# Side-chain swaps in a nanobody against the chaperone NapD

The site on the Burkholderiales chaperone NapD poses a mixed chemical problem. Its β-strands expose aliphatic and aromatic side chains among glutamates, and a nearby loop adds serines and more acidic residues. A binder has to cover nonpolar surface without stranding these polar groups away from water.

Target sequence: MTLPPTSGSSPPAELAPEIHIAGVLVHCRPAALARVERSVAALERAEPFQSSDDGKLVVVVESASSAGVVETIDAMRELPGVLDVSLVYQHAEPASSLEQEIDP

Starting nanobody, 121 residues: QVQLVESGGGLVQAGGSLRLSCAASGFDVSVWRMEWYRQAPGKEREGLAILHAGGHGTRYADSVKGRFTISRDNAKNTVYLQMNSLKPEDTAVYYCNVFMLEEGFRLERYWGQGTQVTVSA

Folding the sequences together gives this model.
């Protein structure tokens, strides 16, 4: 299988901007799920991806740095209705122009 | 298996319009983040538009904002890129992708093969 154009691409001599992408699992009470999802969607670096009726929400966090990922996770822990926030997946890849706009 | 097939490219004069299609199979376009990219000869691939997962809106690169529109048709499991006011610098191969969760919370992008758009002066 040929590699996708983005996947596996490495910056050569001068480092290209990177985007750090994290999968984050947010636990909240089921009754708070809709509010938590809206609150997460309002965060600059976060995008709700999937939720379940039992109060689990999968969130994608994207930042130019590992520090920005951590800051966003910490912000989610502070949202009303959130019981727990766990980082469950992370990697970095070359940033596109759109991803660079996320972290200006 | 995840598959994406772009179509609708072609030759168009500057100022014209073109609508690209991205037919998806193996997943639901309404659930996951869908994106359009392009790559002109000798240039880095450029992100153009995002349709966020779960109906959370859209986002556009400054270079195409106001001229390009991403949309979807859930019944056809197809994503579109409407391109208006085309310029010669829009000449490129256009790709769609899906950004989705795999088993184990892995985040993956799956790409189509691309469709050529050529804008003549």
């Amino acid at each position: 299988m040929t590699l996708p154009p983005t996947s596996g691409s490495s910056p050569p001599a001068e480092l290209a901007p990177e985007i750090h992408i994290a999968g984050v699992l947010v636990h909240c009470r089921p009754a708070a799920l809709a509010r938590v999802e809206r609150s997460v969607a309002a965060l600059e670096r976060a995008e709700p991806f999937q939720s379940s009726d039992d109060g689990k929400l999968v969130v994608v966090v994207e930042s130019a740095s590992s520090a920005g990922v951590v800051e966003t996770i910490d912000a989610m822990r502070e949202l009303p209705g959130v019981l727990d926030v766990s980082l469950v997946y992370q990697h970095a890849e070359p940033a596109s122009s759109l991803e660079q706009e996320i972290d200006p | 298996q995840v598959q994406l097939v772009e179509s609708g490219g072609g030759l168009v004069q500057a100022g014209g319009s073109l609508r690209l299609s991205c037919a998806a199979s193996g997943f639901d376009v309404s659930v996951w983040r869908m994106e359009w990219y392009r790559q002109a000869p000798g240039k880095e691939r450029e992100g153009l538009a995002i349709l966020h997962a779960g109906g959370h809106g859209t986002r556009y690169a400054d270079s195409v904002k106001g001229r390009f529109t991403i949309s979807r048709d859930n019944a056809k499991n197809t994503v579109y890129l409407q391109m208006n006011s085309l310029k010669p610098e829009d000449t490129a191969v256009y790709y769609c992708n899906v950004f989705m969760l795999e088993e184990g919370f892995r985040l993956e992008r799956y790409w189509g093969q691309g469709t050529q758009v050529t804008v003549s002066a």

All structures and binding effects here are computed, not measured. Numbering is sequential along each chain and follows no antibody scheme. Each trial alters the parent, the best design so far, and swaps are carried forward only when the variant replaces it.

## Trial 1: H52Y/F99L

The binder's His52, in CDR2, hydrogen-bonds to and rests against target Glu47, while Phe99, in CDR3, touches target Ile21 and Phe49. The H52Y/F99L variant's predicted grip is tighter than before, and it becomes the parent.

Tyr52 lies against Glu47 without the hydrogen bond, and Leu99 keeps only Phe49. Binder Leu107 gains contact with target Phe49 and a backbone hydrogen bond to target Tyr89, while binder Tyr37 leaves target Ser96. The smaller Leu99 may let CDR3 settle closer, though neither swap is isolated.

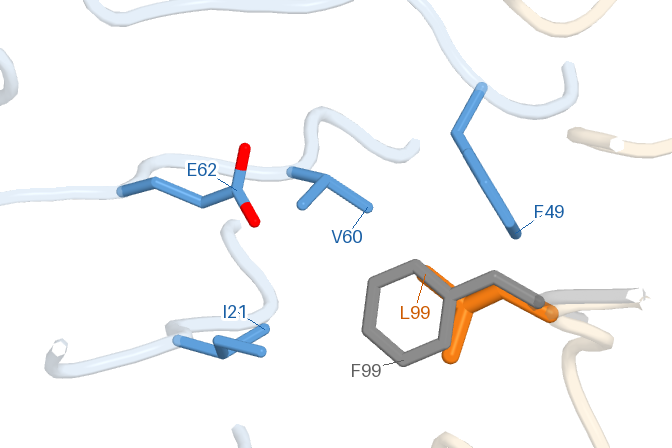
F99L with target Ile21, Phe49, Val60 and Glu62, showing the old side chain in gray, the new one in orange and target residues in blue. Each close-up shows one of several predicted models, with close polar atoms joined by dashes; only those that persist from model to model count as bonds in the text.

## Trial 2: G47Y

Framework Gly47 only grazes the target loop from Ser96 to Leu98. The G47Y mutant should bind much less avidly than the parent.

The model cannot place it reliably. A bulky ring probably takes space that the target loop needs.

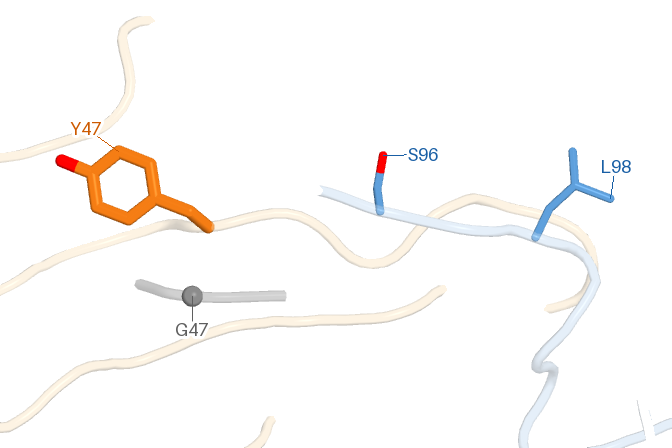
G47Y beside target Ser96 and Leu98.

## Trial 3: L99W/F105S

In CDR3, Leu99 touches target Phe49, and Phe105 covers target Leu25, Val58 and Val88. The predicted outcome of L99W/F105S is a large loss of binding.

No dependable pose emerges. Tryptophan may crowd Phe49 while serine uncovers a hydrophobic patch, and either could be responsible.

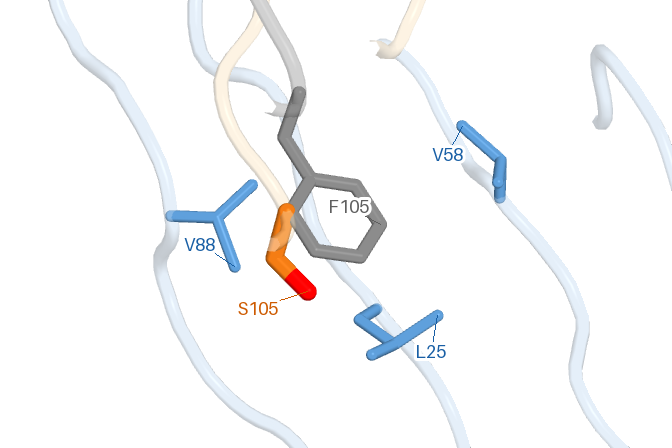
F105S with target Leu25, Val58 and Val88.

## Trial 4: Y52H/L99W

The binder's Tyr52 rests on target Glu47, and its Leu99 on target Phe49. With Y52H/L99W, predicted binding weakens sharply.

The complex is poorly defined. Because the starting design accommodates His52, suspicion falls mainly on the bulk of Trp99.

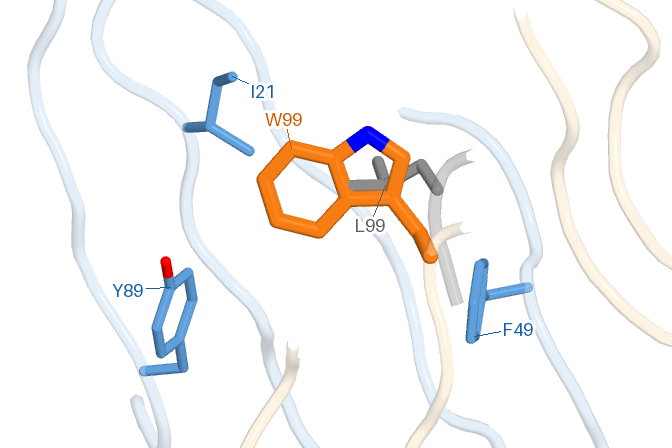
L99W with target Ile21, Phe49 and Tyr89.

## Trial 5: R109K

CDR3's Arg109 lies against target Glu93 and forms salt bridges with it and target Glu99. The R109K variant's computed grip is far looser than before.

Lys109 keeps the salt bridges but no longer packs against Glu93. Charge alone seems insufficient: arginine's flat guanidinium offers more surface and more hydrogen-bonding directions. The contacts only partly explain so large a drop.

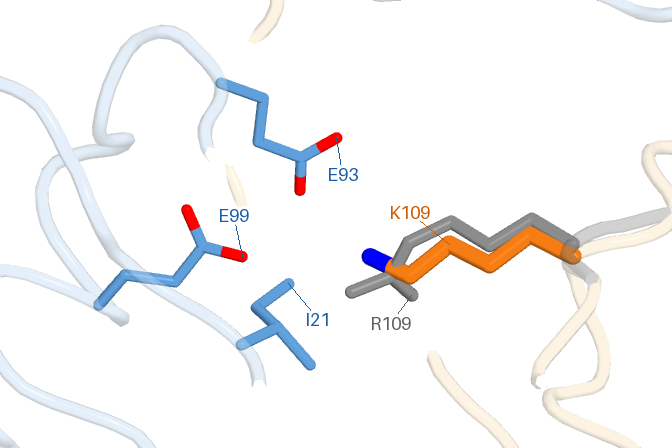
R109K with target Ile21, Glu93 and Glu99.

## Trial 6: A49W/Y52N

Framework Ala49 brushes target Leu98, and binder Tyr52 leans on target Glu47. The A49W/Y52N mutant is expected to bind far less avidly than the parent.

Its position on the target is uncertain. Tryptophan may not fit this part of the framework, and asparagine offers Glu47 less surface than a ring does.

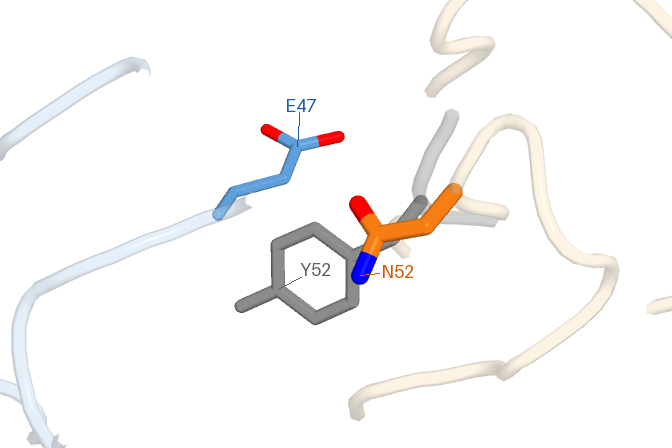
Y52N near target Glu47, with the variant laid onto the parent's pose.

## Trial 7: A53N/L99Q

CDR2's Ala53 makes a backbone hydrogen bond to target Glu47 and, like binder Leu99, touches target Phe49. The modelled outcome of A53N/L99Q is a severe loss of binding.

The variant finds no convincing placement. Both swaps put polar amides beside the Phe49 ring, where shedding water may bring little return.

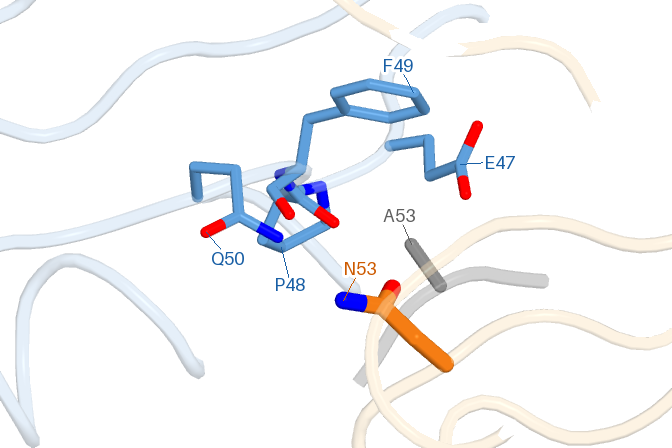
A53N near target Glu47, Pro48, Phe49 and Gln50, with the variant laid onto the parent's pose.

## Trial 8: R106I

Arg106, in CDR3, lies against target Tyr89. With R106I, computed binding weakens greatly.

Ile106 still touches Tyr89, but neighboring binder Leu107 loses its backbone hydrogen bond to that residue. A β-branched side chain may disturb the loop's backbone, although this small contact change is an incomplete explanation.

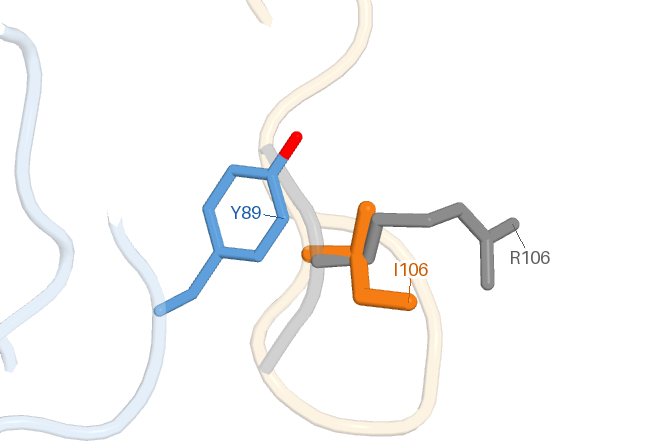
R106I beside target Tyr89.

## Trial 9: Y52D/L107V

Binder Tyr52 meets target Glu47. CDR3's Leu107 contacts target Phe49, Val60 and Tyr89, with a backbone hydrogen bond to the last. The Y52D/L107V variant's predicted grip is much looser than before.

No trustworthy arrangement results. Asp52 would bring a negative charge up to Glu47, a plausible source of repulsion, and the effect of valine cannot be separated from it.

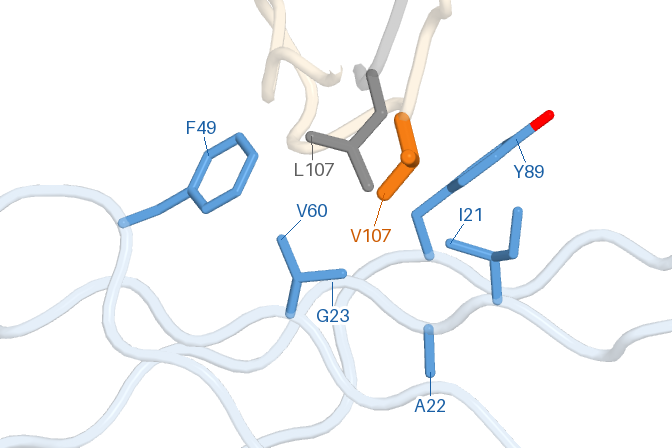
L107V with target Ile21, Ala22, Gly23, Phe49, Val60 and Tyr89.

## Trial 10: L99I/L107N

Binder Leu99 and Leu107 both touch target Phe49, and Leu107 also meets target Val60 and Tyr89. The L99I/L107N mutant should bind far less avidly than the parent.

The model leaves its pose unresolved. Asn107 would bring an amide onto largely nonpolar surface, while Ile99 moves the side-chain branch nearer the backbone. Either may spoil the fit.

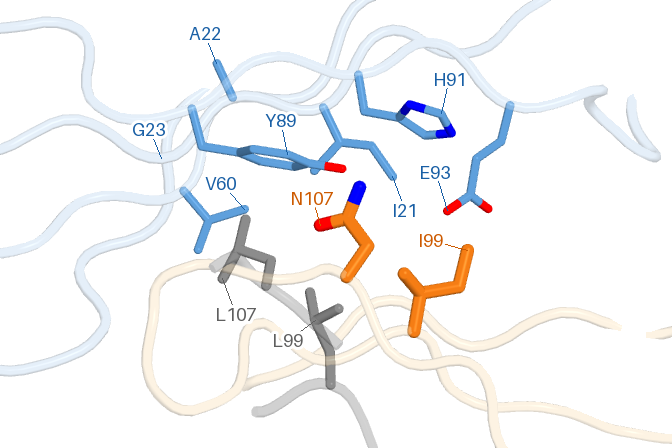
L99I/L107N with target residues including Ile21, Val60 and Tyr89.

## Trial 11: G54M

Gly54, in CDR2, has no persistent contact with the target. The predicted outcome of G54M is a gain in binding, and this variant becomes the parent.

Met54 reaches target Glu37, Pro48, Phe49 and Gln50, and binder Asp62 gains contact with target Glu101. The long, flexible side chain probably helps by covering unused surface between the target's helix and strand.

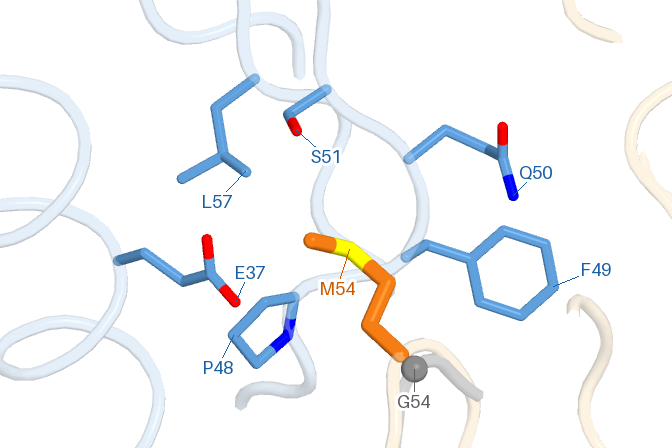
G54M with target residues including Glu37, Pro48, Phe49 and Gln50.

## Trial 12: F105Y/R109I

Binder Phe105 sits on target Val58 and Val88, while Arg109 pairs with target Glu93 and Glu99. With F105Y/R109I, predicted binding weakens markedly.

The docking is unreliable. Isoleucine cannot form salt bridges, and tyrosine brings a hydroxyl to a nonpolar patch, so both swaps are plausible causes.

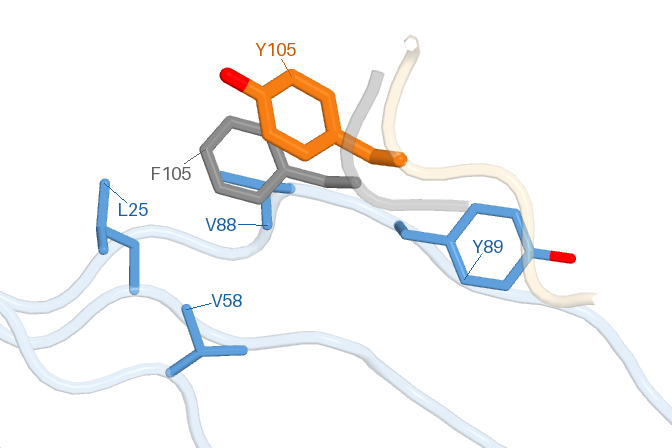
F105Y near target Leu25, Val58, Val88 and Tyr89, with the variant laid onto the parent's pose.

## Trial 13: Y52F/L107Y

Binder Tyr52 rests on target Glu47, and Leu107 on target Phe49, Val60 and Tyr89. The Y52F/L107Y variant's modelled grip is far looser than before.

No clear binding mode appears. Tyr107 may be too large for its niche, though a cost from removing the Tyr52 hydroxyl cannot be excluded.

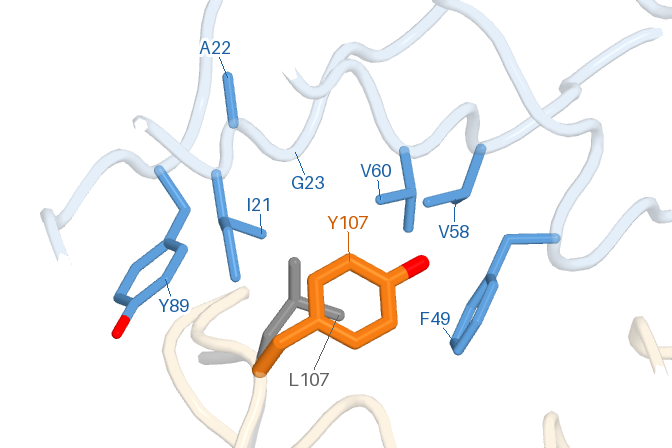
L107Y near target residues including Phe49, Val60 and Tyr89, with the variant laid onto the parent's pose.

## Trial 14: L99W/R106V

In CDR3, Leu99 contacts target Phe49, and Arg106 contacts target Tyr89. The L99W/R106V mutant is predicted to bind much less avidly than the parent.

Its placement remains in doubt. Every Trp99 variant has fared badly, but always with a second swap, and valine repeats the β-branching that seemed costly in R106I.

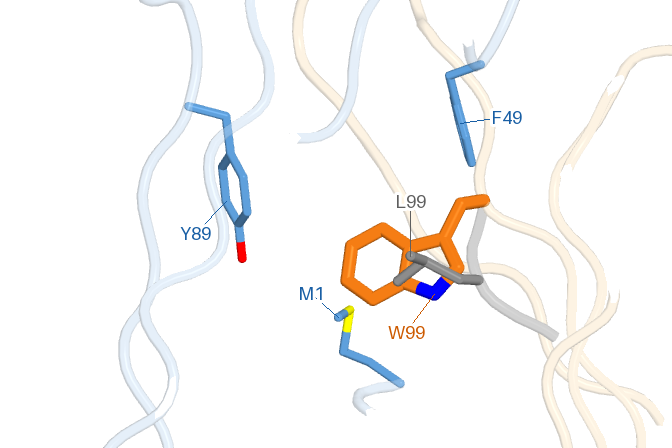
L99W with target Met1, Phe49 and Tyr89.

## Trial 15: I50L/L107P

CDR2's Ile50 touches target Leu98, and binder Leu107 touches target Phe49, Val60 and Tyr89. The computed outcome of I50L/L107P is a gain in binding, making this the new parent.

The pose shifts. Leu50 stays on Leu98, while Pro107 keeps Val60 and Tyr89 and trades Phe49 for target Ile21, Ala22 and Gly23. Binder Arg109 gains a salt bridge to target Glu62. Binder Arg59 leaves target Leu98, and binder Asp62 loses a backbone hydrogen bond to target Glu101. Proline's compact ring may stiffen CDR3 and nestle against the small strand residues, but Leu50 could also contribute.

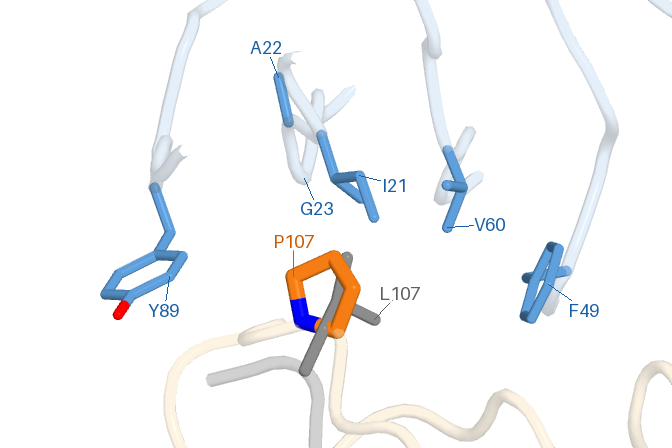
L107P with target Ile21, Ala22, Gly23, Phe49, Val60 and Tyr89.

## Trial 16: F105S

Binder Phe105 covers target Leu25, Val58 and Val88. With F105S, predicted binding weakens steeply.

Ser105 holds no lasting contact, the pose moves, and binder Pro107 leaves target Gly23 and Val60. New contacts, from binder His56 to target Ala41, Leu101 to target Val60 and the Glu103 backbone to target Gln50, do not compensate. This lone swap suggests that position 105 is a hydrophobic anchor.

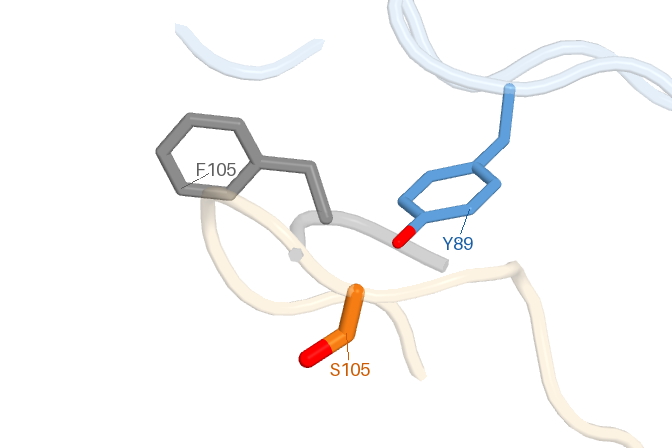
F105S near target Tyr89, with the parent laid onto the variant's pose.

## Trial 17: G47A/L99K

Framework Gly47 skims target Ser97 and Leu98, and binder Leu99 meets target Phe49. The G47A/L99K variant's predicted grip is looser than before.

Ala47 reaches target Ile102, and binder His56 gains target Ala41. Lys99 keeps Phe49 and forms a salt bridge to target Glu62, but binder Arg33 and Arg109 lose theirs to that glutamate, and Pro107 leaves target Gly23. Lysine may simply displace existing partners, though Ala47 could share the cost.

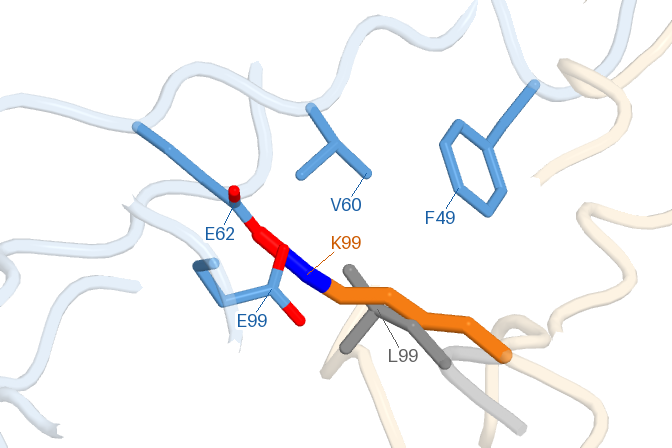
L99K with target Phe49, Val60, Glu62 and Glu99.

## Trial 18: L50R/M54N

In CDR2, Leu50 touches target Leu98, and Met54 spans target Glu37, Pro48, Phe49 and Gln50. The L50R/M54N mutant should bind less avidly than the parent.

Arg50 keeps Leu98 and forms salt bridges with target Glu62 and Glu99, while Asn54 only hydrogen-bonds to the Phe49 backbone. Binder Arg59 gains polar links to target Leu98 and Glu101, and His56 meets target Ala41, but Pro107 leaves target Gly23 and Val60. The added polar bonds apparently do not repay the lost packing.

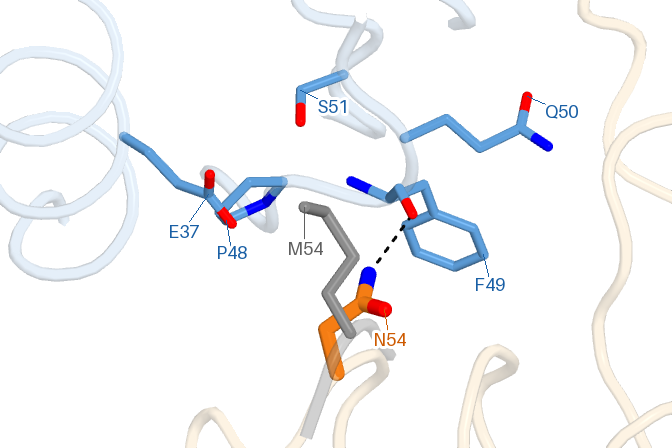
M54N with target Glu37, Pro48, Phe49, Gln50 and Ser51.

## Trial 19: F105M

Binder Phe105 rests on target Leu25, Val58 and Val88. The predicted outcome of F105M is no real change in binding, and the parent is retained.

Met105 covers the same residues. Given the result with serine, the patch seems to need nonpolar bulk but not necessarily an aromatic ring.

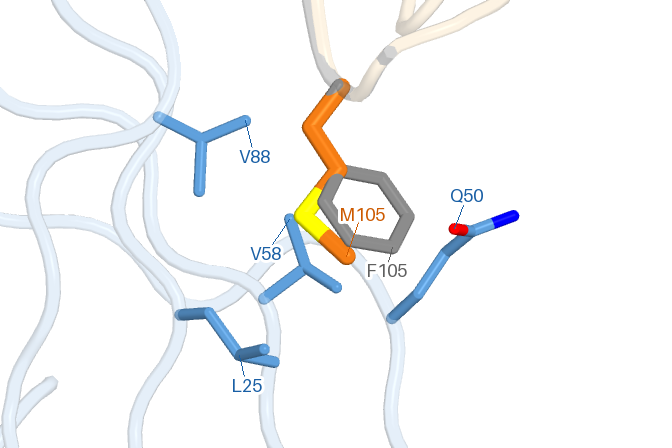
F105M with target Leu25, Gln50, Val58 and Val88.

## The final design

The best design is the trial 15 variant, which carries I50L/H52Y/G54M/F99L/L107P. It is predicted to bind far better than the starting nanobody, and its interface is modelled with confidence.

Final sequence: QVQLVESGGGLVQAGGSLRLSCAASGFDVSVWRMEWYRQAPGKEREGLALLYAMGHGTRYADSVKGRFTISRDNAKNTVYLQMNSLKPEDTAVYYCNVLMLEEGFRPERYWGQGTQVTVSA

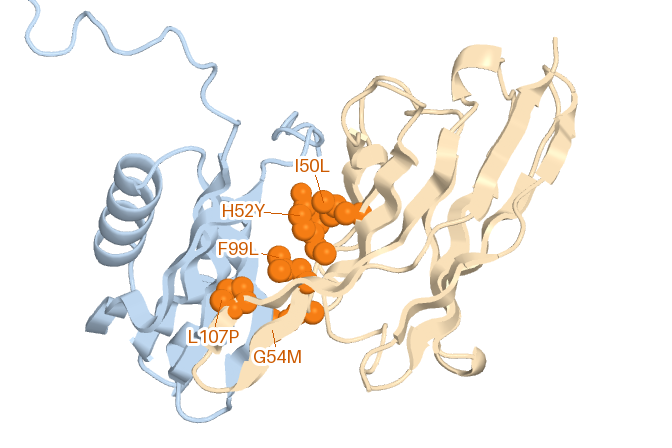
The whole final complex, with the target in pale blue, the binder in pale orange and side chains that differ from the start as orange spheres.

## What NapD wants from a binder

The predictions favor close nonpolar packing across the target's strands. Binder position 105 needs a large hydrophobic side chain, phenylalanine or methionine, over target Leu25, Val58 and Val88. Position 54 benefits from methionine, which reaches from target Glu37 to Gln50. Target Phe49 is surrounded by binder Trp32, Arg33, Ala53, Met54, Leu99 and Leu101. Leu99 with Tyr52, and Pro107 with Leu50, are favored as pairs, so their individual contributions remain unknown.

Around this packing, the predictions favor arginines. Binder Arg33 pairs with target Glu47 and Glu62, and Arg109 with target Glu62 and Glu93. Lysine is a poor substitute at 109, and isoleucine a poor substitute for Arg106 against target Tyr89.

The clearest things to avoid are a bulky ring at binder position 47 and a small polar residue at 105. Paired swaps also caution, less directly, against tryptophan at 99, polar or oversized residues at 107, and an acid at 52 facing target Glu47. Although the site is rich in glutamate, the variants that add positive charge lose existing contacts and are predicted to bind less well.